Side-chain changes in a minibinder against a bacterial serine peptidase

Our target was a bacterial serine peptidase of the prolyl oligopeptidase family.

Target sequence: MNHEATTDRIGAVGFCYGGGVVNHLAVRLPNLGAGVPFYGSAPPLEGVPAIQAPLMIQYAALDERVNAGWPAYKEALDAAGKNYTMHMYEGANHGFHNDTTPRFDEEAAKLAQDRTIAFFNEHLRG

Starting binder sequence: QFKGEPIPVIAIGLESKEELDRPNLNKVIRERREKARYDTEDELIEYLEELSKRGENYLIIFPQ

Structure prediction before any mutation:
Amino acid sequence: MNHEATTDRIGAVGFCYGGGVVNHLAVRLPNLGAGVPFYGSAPPLEGVPAIQAPLMIQYAALDERVNAGWPAYKEALDAAGKNYTMHMYEGANHGFHNDTTPRFDEEAAKLAQDRTIAFFNEHLRG
Amino acid sequence: QFKGEPIPVIAIGLESKEELDRPNLNKVIRERREKARYDTEDELIEYLEELSKRGENYLIIFPQ
């Protein structure tokens, strides 16, 4: 196991704009250990082949603007053979994880958080 | 590319499994009143590369 000067020991999770940041970091930091974008914009698709991190991509089903980018992102991920899963949270709005807003969806948020923590435990702790 | 706003970042050292067993990311975000901010993608990358030199696992949270 190699601990020197790499980003494979870092897990990144981000929400909304921060979800887009995670997607961008996956492109820019190929040694990222794992990434979990929540309802975030796709990265520049020409950069998808550089992604090496496993990704768990969380979408809110009612978020039409953000979700419009998924088909092309999925196609790029598939074409490059990347390790990803995607969960679509039926009935959930953009921001469903944020418990400070009316869009908070307690059931979707708990499920997505449980999946996120399990995912990081799998990929960051061995 | 980041869209012209500084990016708030929360970094949590994962020296033990107990930190990943924390029950609520919303609580973590609330409790971190002051967040590091990075103006550019390059500055953020530089920070993350420096973190990786510490020989620890980190959970990085972009709260918005």

Every structure and every effect on binding here was predicted by computer rather than measured.

1. The first round, Ile7→Leu/Ile61→Ser in the binder, was predicted to be severely damaging. Both isoleucines sat in strands, Ile7 against the target's Val21 and Ile61 against its Val13. The variant could not be placed reliably, so we had no new contacts to inspect. Small, polar serine may have covered Val13 poorly, but either change could have been responsible. The starting design remained the running best.

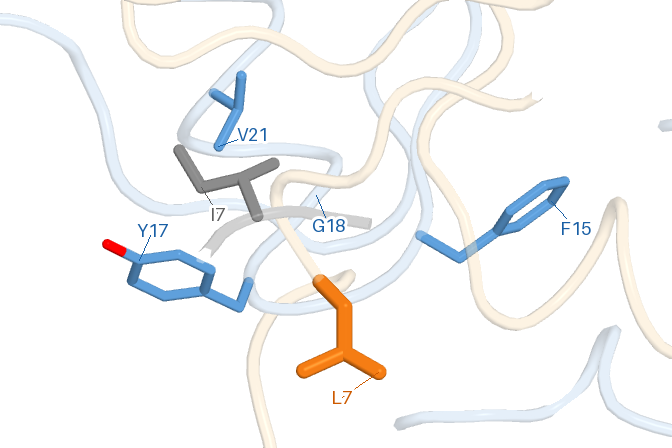
Ile7→Leu overlaid on the earlier pose, with the old side chain gray, the new one orange and target Phe15, Tyr17, Gly18 and Val21 blue. Each close-up shows one of several predicted models, with close polar atoms joined by dashes; some don't hold up in repeat predictions, and the text doesn't count them.

2. Glu41→Asn, in the binder's third helix, was predicted to be damaging and was dropped. Glutamate had lain against the target's Arg28 and formed a salt bridge with it, whereas the shorter, neutral asparagine made no lasting contact. Binder Ile45 also lost touch with Arg28. The likely cost was the missing charge pair.

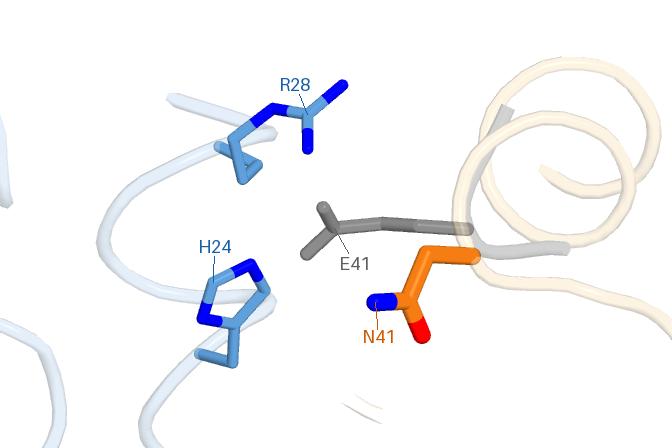
Glu41→Asn beside target His24 and Arg28.

3. Next came Pro23→Leu, which was predicted to be advantageous and became the running best. Either residue in this binder loop made a backbone hydrogen bond to the target's Gln113. What was new was a hydrogen bond from binder Asp21 to target Asn121. Removing the rigid proline ring perhaps let that stretch settle differently.

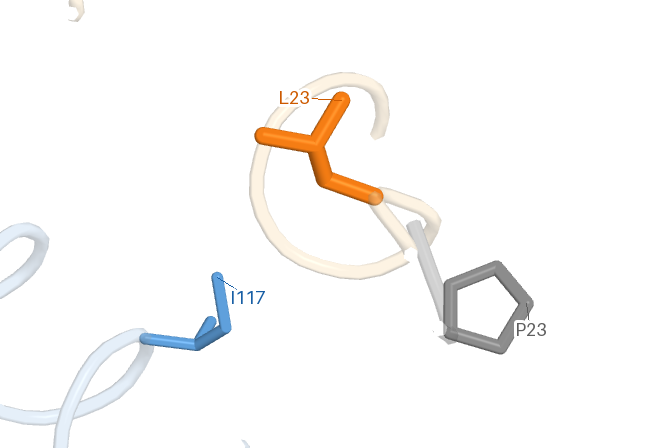
Pro23→Leu near target Ile117, with the old binder overlaid on the new pose.

4. Ile61→Trp/Phe62→Ser was predicted to be severely damaging and was discarded. In the binder's third strand, Ile61 had touched target Val13, while Phe62 paired its backbone with target Val13 and Phe15 and laid its ring against Gly18, Val21, Val22 and Leu25 of a target helix. The variant had no dependable placement. Added bulk at 61, lost nonpolar surface at 62, or both could explain that.

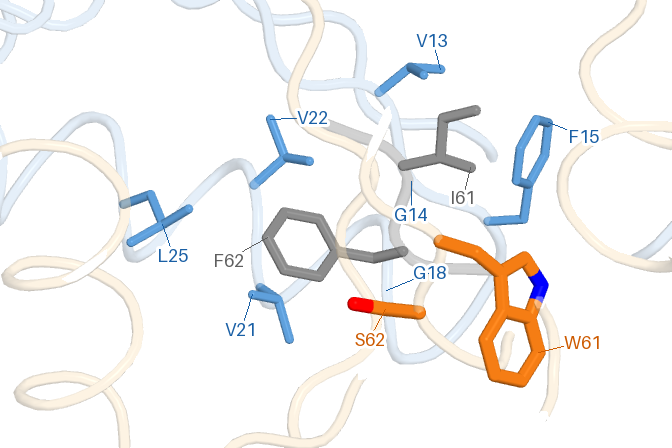
Ile61→Trp/Phe62→Ser overlaid on the earlier pose, among target residues including Val13, Phe15, Val21 and Leu25.

5. Arg54→Lys was predicted to be tolerated, with no real gain, so the running best stood. Neither side chain at this spot in the binder's third helix held a contact with the target, and the positive charge was preserved.

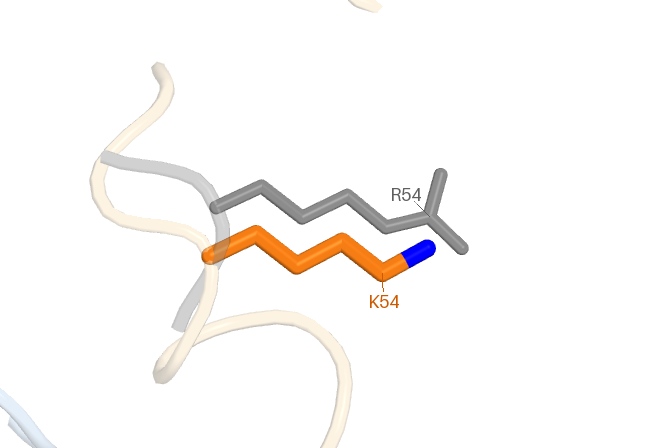
Arg54→Lys, with no target residue near enough to show.

6. The pair Leu14→Phe/Asp39→Phe was predicted to be advantageous, and both changes were carried forward. Leu14, in a binder loop, had no persistent contact in the running best, but the larger phenylalanine reached the target's Leu124. Position 39, in the second strand, engaged the target neither before nor after. Elsewhere, binder Asn57 gained a hydrogen bond to target Arg9, and binder Leu59 and Phe62 settled against target Gly11 and Gly14. The new hydrophobic contact offered a tempting explanation, although neither change was tested alone.

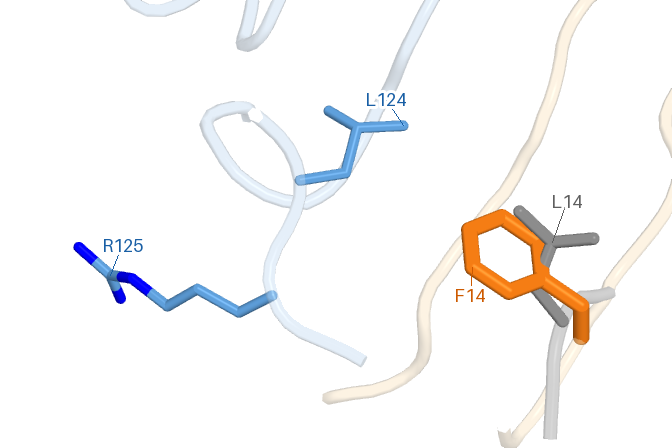
Leu14→Phe beside target Leu124 and Arg125.

7. Glu15→Leu/Ile61→Trp was predicted to be severely damaging and went no further. Binder loop residue 15 exchanged a glancing contact with target Gly126 for a backbone hydrogen bond to Arg125, and Trp61 still met target Val13. Despite some other gains, binder Phe14, Lys17 and Leu25 came away from target Leu124, Asn121 and Val13, respectively. As in round 4, suspicion fell on bulky tryptophan, which may have displaced its neighbours, but its effect was not isolated.

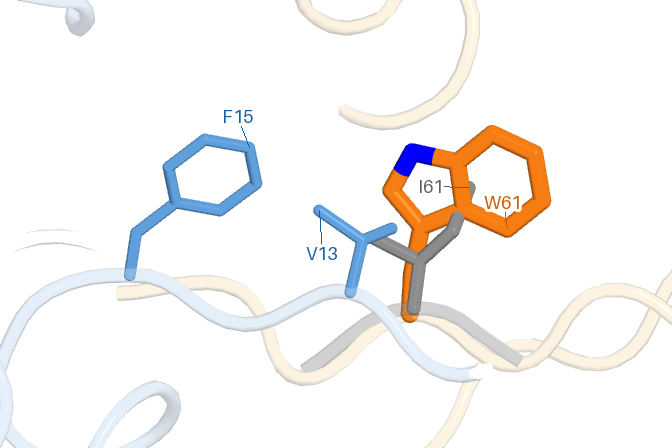
Ile61→Trp beside target Val13 and Phe15.

8. Lys17→Thr, in the binder's first helix, was predicted to be neutral and was not kept. Threonine preserved lysine's contact with target Asn121 and also touched Arg125, to no evident benefit.

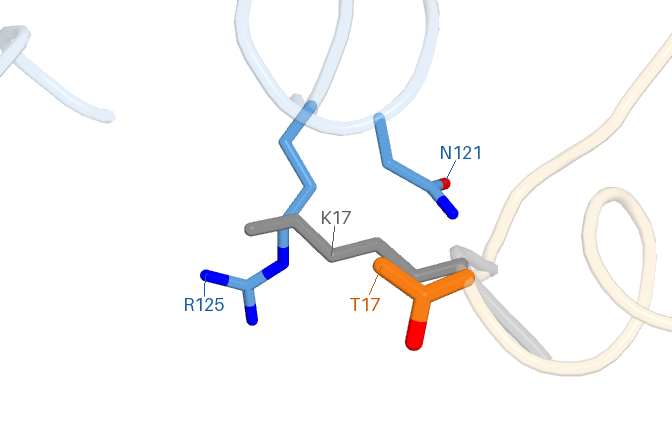
Lys17→Thr with target Asn121 and Arg125.

9. Phe2→Tyr was predicted to be tolerated, leaving the running best in place. The ring in this binder loop still rested on target Val21 and His24, and the residue added contact with Tyr17 and a backbone hydrogen bond to His24. Either aromatic side chain seemed to serve this patch.

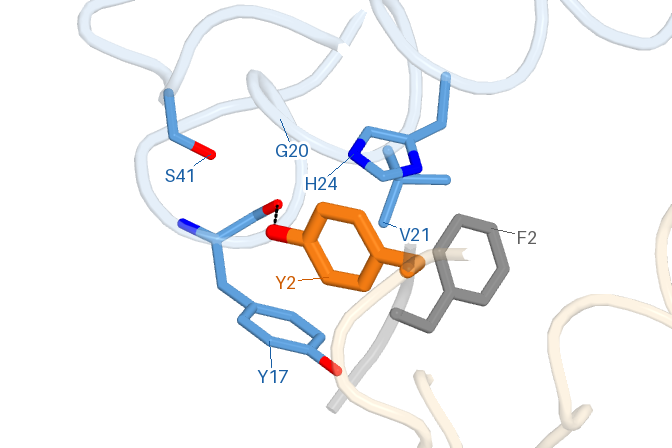
Phe2→Tyr among target residues including Tyr17, Val21 and His24.

10. Together, Lys3→Trp/Phe62→Met were predicted to be neutral, and neither was adopted. Where the binder's loop lysine had only grazed target Tyr17, tryptophan lay against Tyr17 and Val21. Met62 kept the backbone pairing and the contacts with target Gly18 and Val21, but lost Gly14, Val22 and Leu25. A gain may have offset a loss, or both changes may have mattered little.

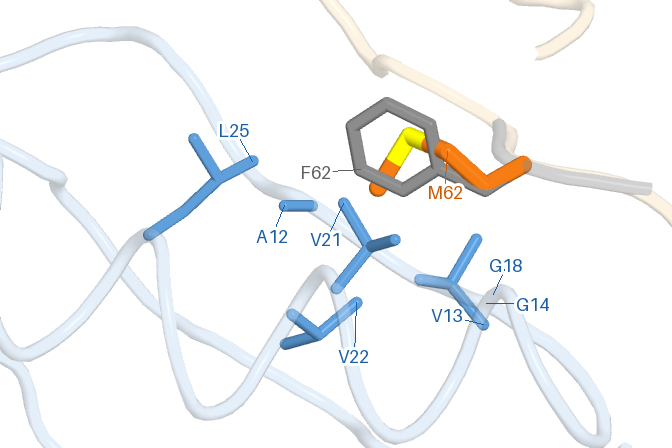
Phe62→Met among target residues including Gly14, Gly18, Val21, Val22 and Leu25.

11. Lys17→Met was predicted to be tolerated, without displacing the running best. Methionine leaned on target Asn121 as lysine had, suggesting that the charge was dispensable. Binder Ile45 and Gln64 lost contact with target Leu29 and Cys16 at no apparent cost.

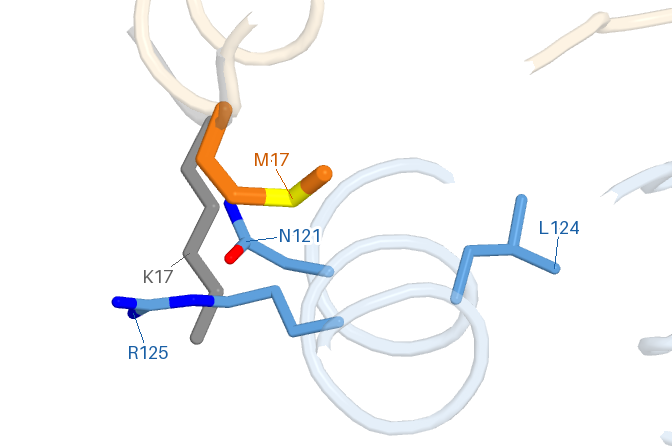
Lys17→Met near target Asn121, Leu124 and Arg125.

12. Glu56→Asp, shortening an acid in a binder loop, was predicted to be neutral and was set aside. Both versions only brushed target Arg9. Binder Asn57 lost its hydrogen bond to that arginine, so this bond was probably not essential.

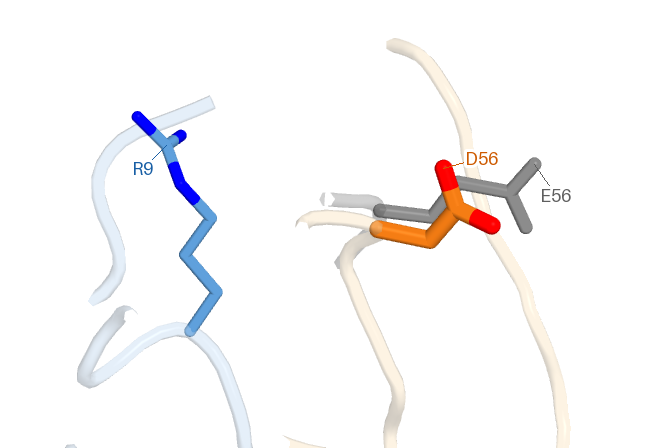
Glu56→Asp beside target Arg9.

13. In the binder's second helix, Asn26→Thr was predicted to be tolerated, and the running best stayed. Asparagine had hydrogen-bonded to the backbone of target His97 and rested against Asp99. Threonine kept only the Asp99 contact, implying that the bond contributed little overall.

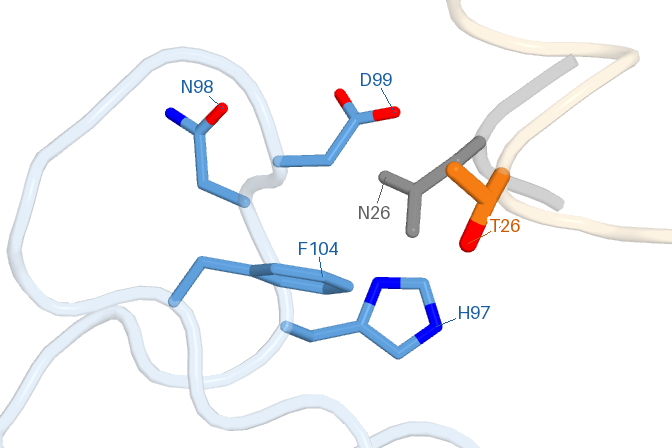
Asn26→Thr with target His97, Asn98, Asp99 and Phe104.

14. Asn26→Thr/Phe62→Thr was predicted to be neutral and was not retained. Binder Thr26 now touched target His97 instead of Asp99. Thr62 gave up most of the ring's contacts but kept the strand pairing, touched target Gly18 and hydrogen-bonded to its backbone. That bond may have compensated. Since a small polar residue could fit here, Trp61 looked the likelier culprit in round 4.

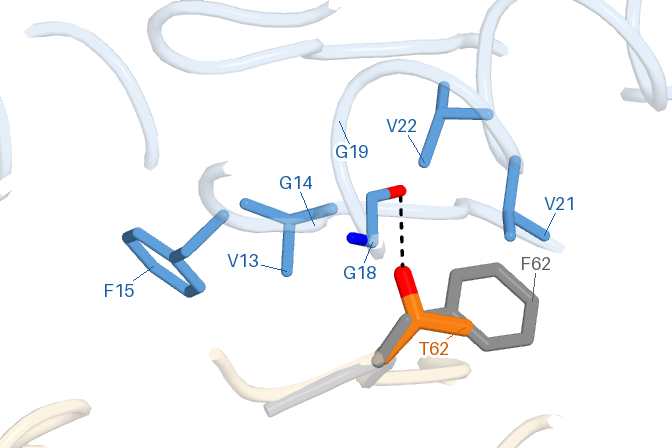
Phe62→Thr among target residues including Val13, Phe15, Gly18 and Val21.

15. Lys17→Asn was predicted to be tolerated, though no improvement, and lysine stayed. Asparagine maintained the contact with target Asn121 and added a hydrogen bond to Arg125. With threonine and methionine faring similarly, this binder position appeared undemanding.

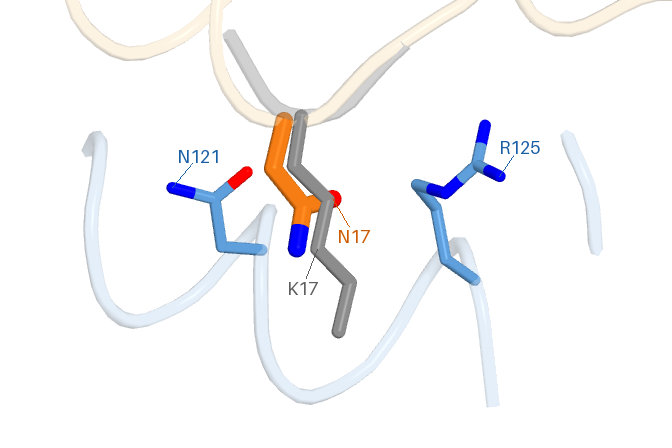
Lys17→Asn beside target Asn121 and Arg125.

16. Leu20→Val, in the binder's first helix, was predicted to be neutral and was not taken up. Leucine had contacted target Phe120 and Asn121, whereas valine contacted Ile117 and Asn121. One hydrophobic partner apparently stood in for another.

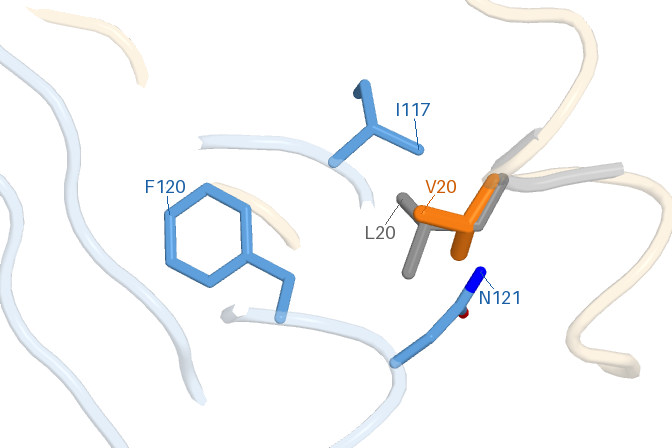
Leu20→Val with target Ile117, Phe120 and Asn121.

The best design overall emerged from round 6, carried Leu14→Phe/Pro23→Leu/Asp39→Phe, and was predicted to be far better than the start, with a confidently modelled interface.

Final binder sequence: QFKGEPIPVIAIGFESKEELDRLNLNKVIRERREKARYFTEDELIEYLEELSKRGENYLIIFPQ

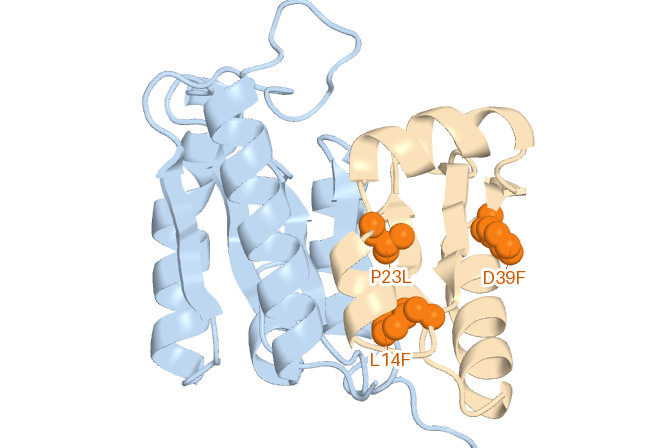
The final complex, with the target pale blue, the binder pale orange and the side chains changed from the start as orange spheres.

So what did this target want? The predictions favored a binder strand whose residues 58, 60 and 62 paired backbone to backbone with the target from Arg9 to Phe15, with hydrophobic Leu59 and Ile61 covering target Val13. Position 62 accepted phenylalanine or, alongside other changes, methionine or threonine. In the binder's third helix, the favored design set nonpolar Leu44, Ile45 and Leu48 against the target's Leu25 and Leu29 patch, and acids at 41 and 42 against its Arg28.

The predicted gains came with leucine replacing proline at binder position 23, and with phenylalanines at 14 and 39, of which only Phe14 met the target. Extra contacts at binder positions 2 and 17 brought no clear advantage. The predictions argued against trading away the Glu41 salt bridge, and against serine or tryptophan at 61, although those two were only ever tried in company with another change.